# Fitting a minibinder to HypA

The surface of HypA covered by this binder combines nonpolar side chains on helices and a strand with loops rich in aromatic residues and asparagines. The target, a hydrogenase maturation factor, comes from Bacteroidota, and the binder was a 68-residue helical miniprotein. All structures and binding outcomes here were computed, not measured.

Target sequence: MHEISLVRSIFNTLEAEFSAEELGRLNTIELQVGLLSNVEPVLMQNAFEAVTTAENKFREVSLRVNTVPIEIHCADCGVNSTISDYKFVCASCGRPNNNVVKGMELLIHRVHFDEEAGAPLT

Starting binder: QNIYAEILESLLEWAIKNGYSEKEQVRAMIDLYNEIEKKSSEEDTEKFKKEFKKYMGIILMNEKILRQ

This is the structural model for those sequences.
């Protein structure tokens, strides 16, 4: 399953970047998911719940999935066009175009942690 | 075997063998999609679109991805 593999990649990335103590305070994961990735937010949420339950970790963590529309750039017209229904043409000149500048994202945009107990900050 | 899947797999194998970056692979996929849409019926284009979405997802997931 595409989404399940993505959830496991998220876990691997987080465990590589943060200590177990930090991850114990993990509150929210924000993703940016480009529409070209063929990742559906509902399926991503379902996969996240399934994997967190099966591995019994990050179960109180919220997943926020933000989609990024597909955009192409037409060098001839100097404009960007938002692509719907996989019609890859410049809105200005009507010519086919493959110069995608948005919609390929698959990244952890932000992670949010609860405030650390016993570490007062000013 | 699904002919559209075979076409897309062949394109991607060729692109990887020739050292195409992820972005170059995406561009090649879009060029192929535009050619299919131009030369095919709406029914055949919709069949191709299904496989196109699947393989685009595979390209963008290609083992790594979730960088900060």
């Amino acid at each position: 399953m595409h989404e399940i593999s993505l959830v496991r990649s998220i876990f691997n990335t987080l465990e590589a970047e943060f200590s177990a103590e930090e991850l114990g305070r993990l509150n929210t994961i924000e993703l940016q998911v480009g529409l070209l990735s063929n990742v559906e937010p509902v399926l991503m949420q379902n996969a996240f719940e399934a994997v967190t339950t099966a591995e019994n970790k990050f179960r109180e963590v919220s997943l926020r999935v933000n989609t990024v529309p597909i955009e192409i750039h037409c060098a001839d017209c100097g404009v960007n066009s938002t692509i719907s229904d996989y019609k890859f043409v410049c809105a200005s000149c009507g010519r086919p175009n493959n110069n995608v500048v948005k919609g390929m994202e698959l990244l952890i945009h932000r992670v949010h942690f609860d405030e650390e107990a016993g570490a007062p900050l000013t | 075997q699904n002919i559209y899947a075979e076409i897309l797999e062949s394109l991607l194998e060729w692109a990887i063998k020739n050292g195409y970056s992820e972005k170059e692979q995406v561009r090649a996929m879009i060029d192929l999609y535009n050619e299919i849409e131009k030369k095919s019926s709406e029914e055949d284009t919709e069949k191709f679109k299904k496989e196109f979405k699947k393989y685009m997802g595979i390209i963008l997931m290609n083992e790594k991805i979730l960088r900060q």

At the start, the binder's second helix lay against target loop residues including F88, N98 and M104. Its third helix ran from target Y86 past L36 to L6 and L106. A script made each candidate by mutating the template, meaning the best binder so far.

## 1. Y33L and K64F

Binder Y33 rested against target Y86 and F88, while binder K64 had no steady partner. The candidate's predicted affinity was higher than the starting design's, and it became the template.

L33 kept only target F88, but F64 settled among target L6, I10, L31, V33, M44 and L106 to I108. An aromatic ring probably suited this greasy patch better than a charged lysine, though neither mutation was tested alone.

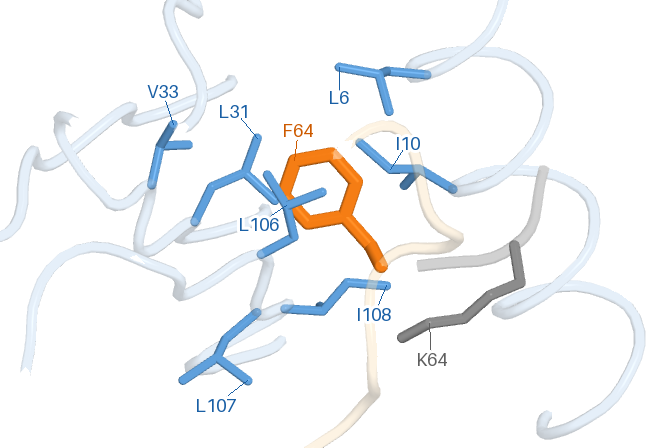
K64F near target L6, I10 and L106, with the old binder laid onto the new pose (old side chain gray, new orange, target residues blue). These views use one predicted model apiece and draw its polar contacts as dashes; the text counts only contacts that most of the models share.

## 2. R27Q, L60V and I65L

Binder R27 touched target N98 and hydrogen-bonded to N99. L60 lay against target L36, S37 and M104, and I65 paired its backbone with target L106 and I108. Given these mutations, the model expected essentially unaltered binding, so the template stayed.

Q27 kept target N98, V60 met target S37 and L106, and L65 merely grazed target S9. Binder M61 gained nonpolar contacts while F64 lost some, so the changes may have cancelled out.

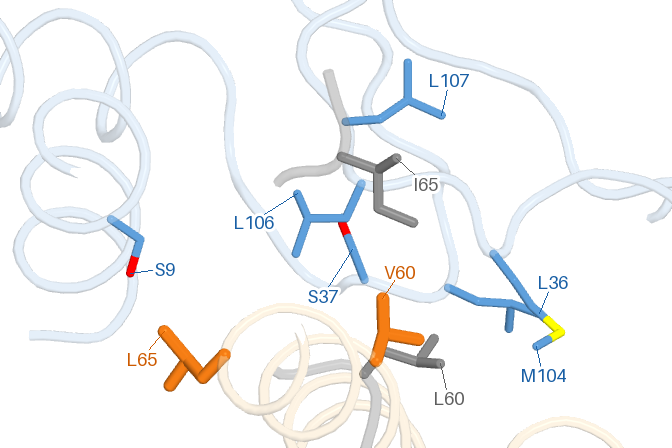
L60V and I65L with target S9, S37, M104 and L106.

## 3. M56H, L60N and F64W

Binder M56 and L60 both leaned on target L36, and F64 occupied the patch around target L6. The modelled interaction suffered badly, and the candidate was dropped.

H56 touched target H2, N60 had no steady contact, and W64 stayed in the patch, adding a hydrogen bond to the backbone of target L6. Lost nonpolar packing at position 60 is a plausible cause, but the larger ring at 64 may also have fitted poorly.

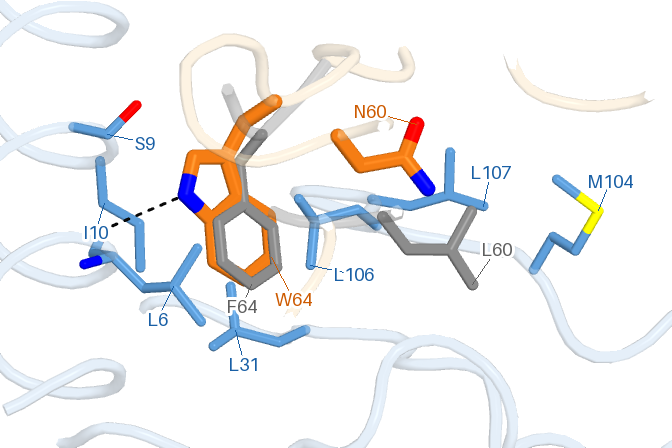
F64W and L60N with target L6, I10, M104 and L106.

## 4. M56W and F64W

Tryptophan replaced both binder M56, beside target L36, and F64, beside target L6 and I10. This candidate was predicted to bind far worse than the template and was discarded.

W56 reached target L36, S37 and Y86, and W64 again bonded to the backbone of target L6. The added contacts do not explain the loss, although excess bulk at either position might.

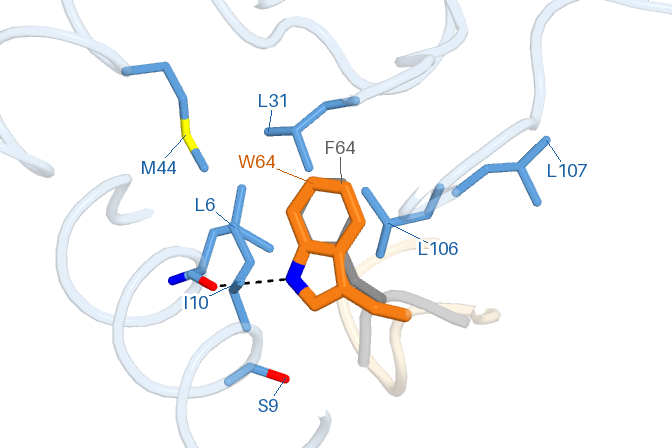
F64W among target L6, S9, I10, L31 and M44.

## 5. S40F and R67N

Binder S40 sat in a loop without a steady target contact, and R67 paired its backbone with target I108. With these mutations, computed affinity roughly held, and the template was unchanged.

F40 found no partner either. N67 kept the backbone bond and added packing and a hydrogen bond with target H109, to no evident benefit.

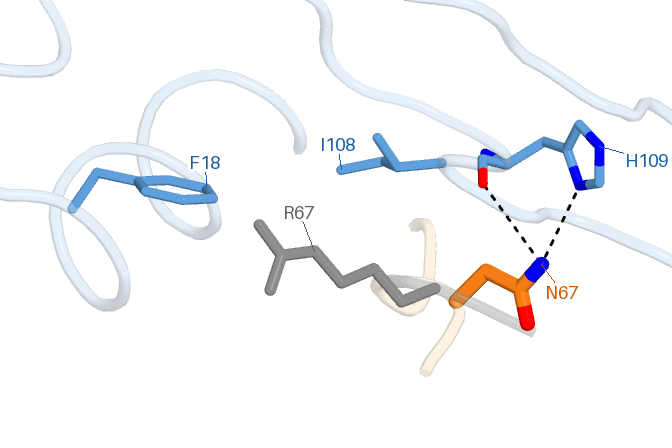
R67N near target F18, I108 and H109.

## 6. M56A and L60V

Binder M56 touched target L36, and L60 covered target L36, S37 and M104. Predicted affinity came out higher than the template's, so both mutations were carried forward.

A56 only brushed target L36, while V60 met target S37, M104 and L106. Binder F52 now reached target L36, and binder G57 formed a backbone hydrogen bond with it, although F64 lost part of its patch. Smaller side chains may have let the helix sit closer. L60V had also appeared in the neutral candidate 2, which hints at a role for M56A without isolating it.

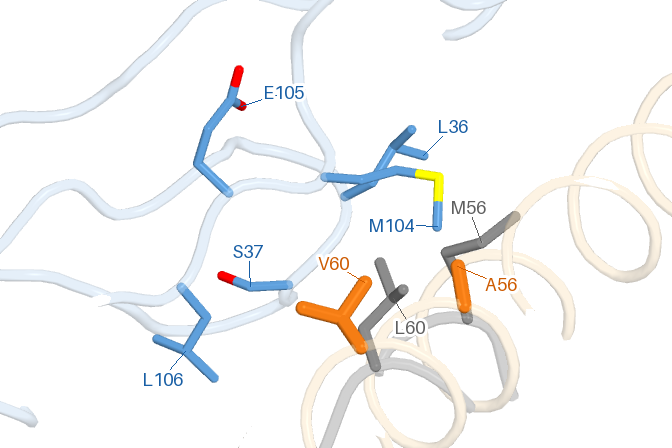
L60V and M56A with target L36, S37, M104 and L106.

## 7. N34G, G57W and F64M

Binder N34 touched target P96, G57 bonded to the backbone of target L36, and F64 contacted target L6, S9 and L106. The model expected greatly diminished binding, and the template stayed.

G34 lost its contact, W57 lay against target H2 and S37 without the backbone bond, and M64 touched target L6, I10 and L106. A large ring in place of glycine may have prevented close approach, though the other mutations could share the blame.

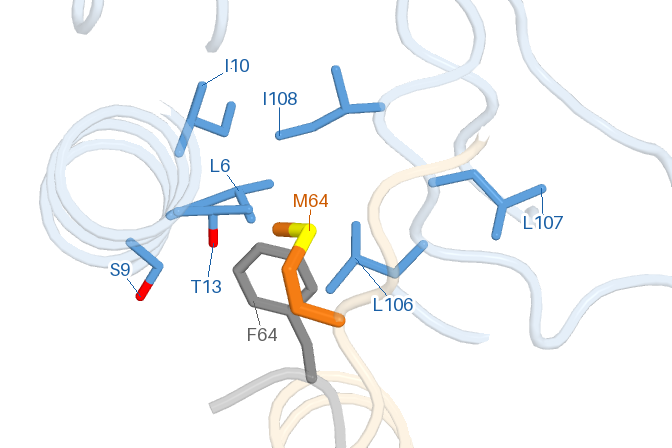
F64M near target L6, I10 and L106.

## 8. K23S and F64I

Binder K23 hydrogen-bonded to the backbone of target V100, and F64 sat against target L6, S9 and L106. The predicted interaction suffered, so neither mutation was kept.

S23 only grazed target M104, while I64 contacted target S9, I10 and L106 to I108 but not L6. Serine was probably too short to replace lysine's bond, and branched isoleucine may have been an imperfect substitute for a flat ring.

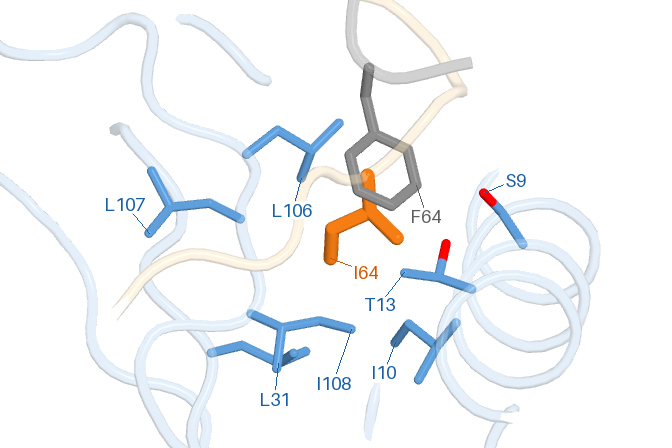
F64I with target S9, I10 and L106 to I108.

## 9. V60N and I65H

Binder V60 nestled against target S37, M104 and L106, whereas I65 hardly reached target S9. The candidate was computed to bind worse than the template and was set aside.

N60 kept target S37 and bonded to the backbone of M104, and H65 paired its backbone with target L106 and I108. These bonds apparently did not repay the loss of nonpolar side chains, perhaps because asparagine must shed water to sit there.

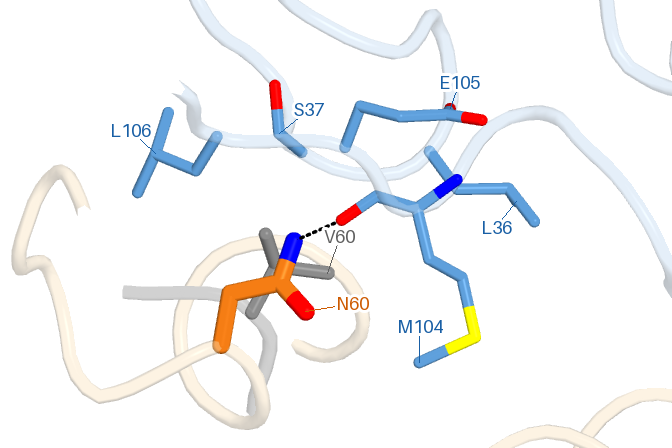
V60N beside target S37, M104 and L106.

## 10. R27H and F52D

Binder R27 engaged target N98 and N99, and F52 bridged target L36, Y86 and F88. As a result of the mutations, predicted affinity decreased sharply, and the template stood.

The model could not place this candidate reliably, so its contacts are unknown. Putting a charged aspartate among leucine and aromatic rings would be costly, making F52D the likelier culprit on chemical grounds alone.

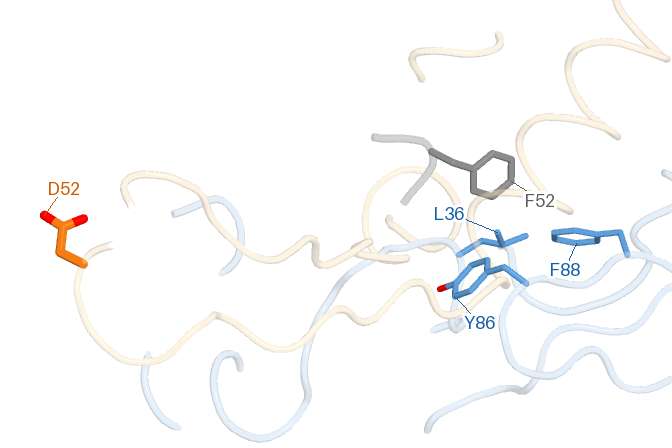
F52D with target L36, Y86 and F88, the candidate laid onto the earlier design's pose.

## 11. L33H and F64K

Binder L33 touched target F88, and F64 rested on target L6, S9 and L106. Compared with the template, modelled affinity was lower, and the candidate was dropped.

H33 kept target F88 and bonded to the backbone of Y86, but K64 had no steady partner, just as in the starting design. Removing the ring from the nonpolar patch seems the simplest explanation.

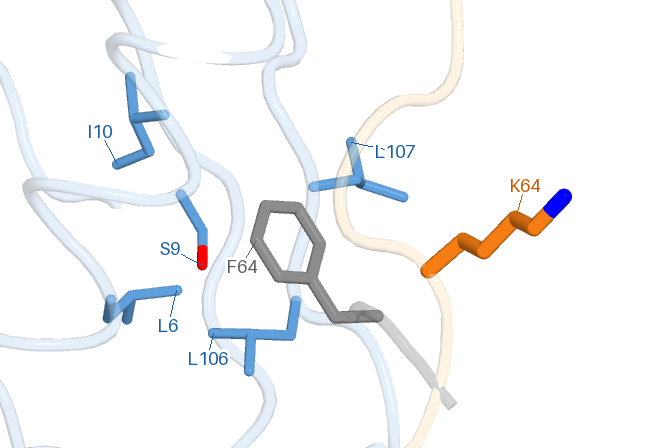
F64K near target L6, S9 and L106.

## 12. E22V, I30L and Q68I

Binder E22 skimmed target M104, I30 lay against target F88 and N98, and Q68 hydrogen-bonded to target T13. Given these mutations, the model expected diminished binding, so none was retained.

V22 and L30 kept the same partners, but I68 could not make the side-chain bond. Binder K23 also lost its bond to target V100, and binder K49 its salt bridge with target D85. Those polar losses may account for the decline.

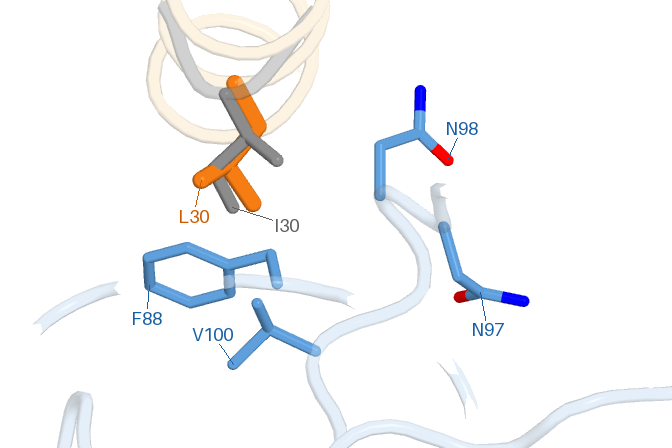
I30L beside target F88, N97, N98 and V100.

## 13. K23G and I65S

Binder K23 bonded to the backbone of target V100, and I65 lightly touched target S9. The computed interaction suffered, leaving the template in place.

G23 lost that bond, while S65 paired its backbone with target L106 and I108. As in candidates 8 and 9, gaining this pairing was not enough. Glycine may also have loosened the second helix.

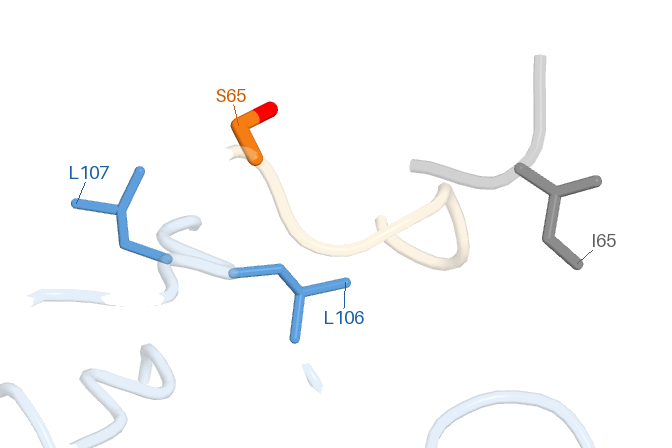
I65S near target L106 and L107, with the old binder laid onto the new pose.

## 14. V26I, T45V and M61I

Binder V26 touched target M104, T45 had no steady contact, and M61 lay against target H2, L6 and L106. The candidate was predicted to bind better and became the template.

I26 stayed on target M104, V45 remained without a partner, and I61 met target H2, V39 and L106. Binder K23 added contact with target M104, and F64 traded target S9 for I10. Snugger nonpolar packing is a reasonable guess, but no single mutation can take the credit.

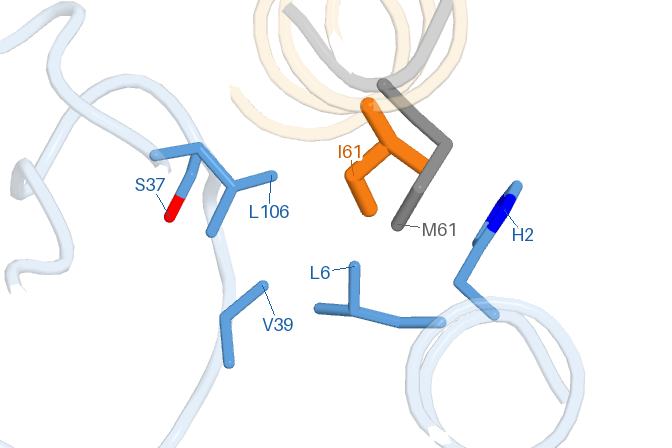
M61I among target H2, L6, V39 and L106.

## 15. D31S and F64K

Binder D31 both touched and hydrogen-bonded to target N98, and F64 covered target L6, I10 and L106. With these mutations, predicted affinity decreased, and the template stayed.

S31 preserved the hydrogen bond, but K64 only grazed target L106. Lysine again appeared ill suited to this greasy surface, although reduced packing at position 31 may have contributed.

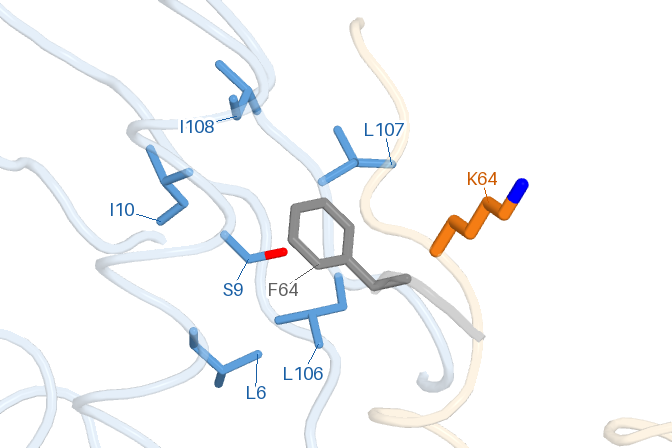
F64K with target L6, I10 and L106.

## 16. R27Q and N34I

Binder R27 now hydrogen-bonded to target N98, and N34 rested on target P96. Computed affinity was lower than the template's, so the candidate was not kept.

Q27 touched target N98 without the bond, and I34 stayed on target P96. Binder E37 also lost a salt bridge with target K87. Weaker polar contacts may explain the result, though R27Q had been tolerated in candidate 2.

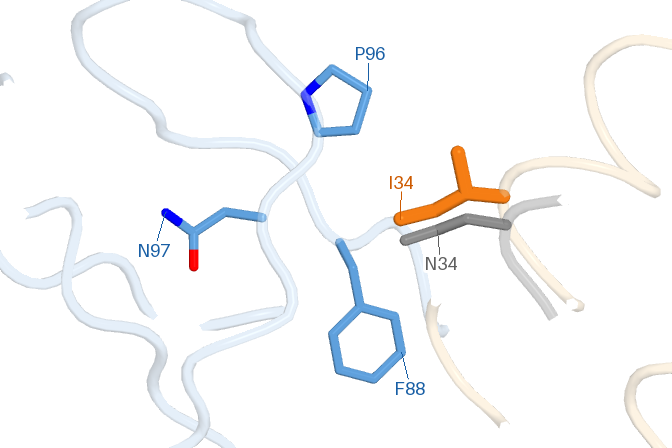
N34I near target F88, P96 and N97.

## What HypA wants from a binder

The best design was candidate 14, predicted to bind far better than the start and modelled with a confident interface. It carried V26I, Y33L, T45V, M56A, L60V, M61I and K64F.

Final binder: QNIYAEILESLLEWAIKNGYSEKEQIRAMIDLLNEIEKKSSEEDVEKFKKEFKKYAGIIVINEFILRQ

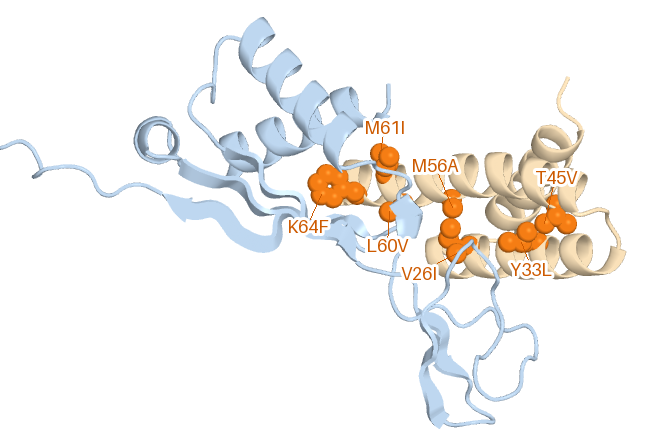
The final complex, with the target pale blue, the binder pale orange and side chains that differ from the start as orange spheres.

Because mutations always came in groups, the preferences at each position are inferences. The predictions favor a nonpolar face on the binder's third helix: phenylalanine at 64 for target L6, I10 and L106, compact branched residues at 60 and 61 around target L106, and an aromatic ring at 52 for target L36, Y86 and F88. Small residues at 56 and 57 appear to let the backbone approach target L36.

On the second helix, they favor aliphatic residues at 26, 30 and 33 against target M104 and F88. Polar side chains complete the interface, with binder K23 bonding to target V100, binder R27 and D31 to target N98, and binder Q68 to target T13. Binder E37 and K49 supply opposite charges for target K87 and D85.

The predictions disfavor designs with charge at 52 or 64, asparagine at 60, a shortened side chain at 23, or tryptophan at 56, 57 or 64. Extra contacts and backbone hydrogen bonds did not by themselves ensure better predicted binding.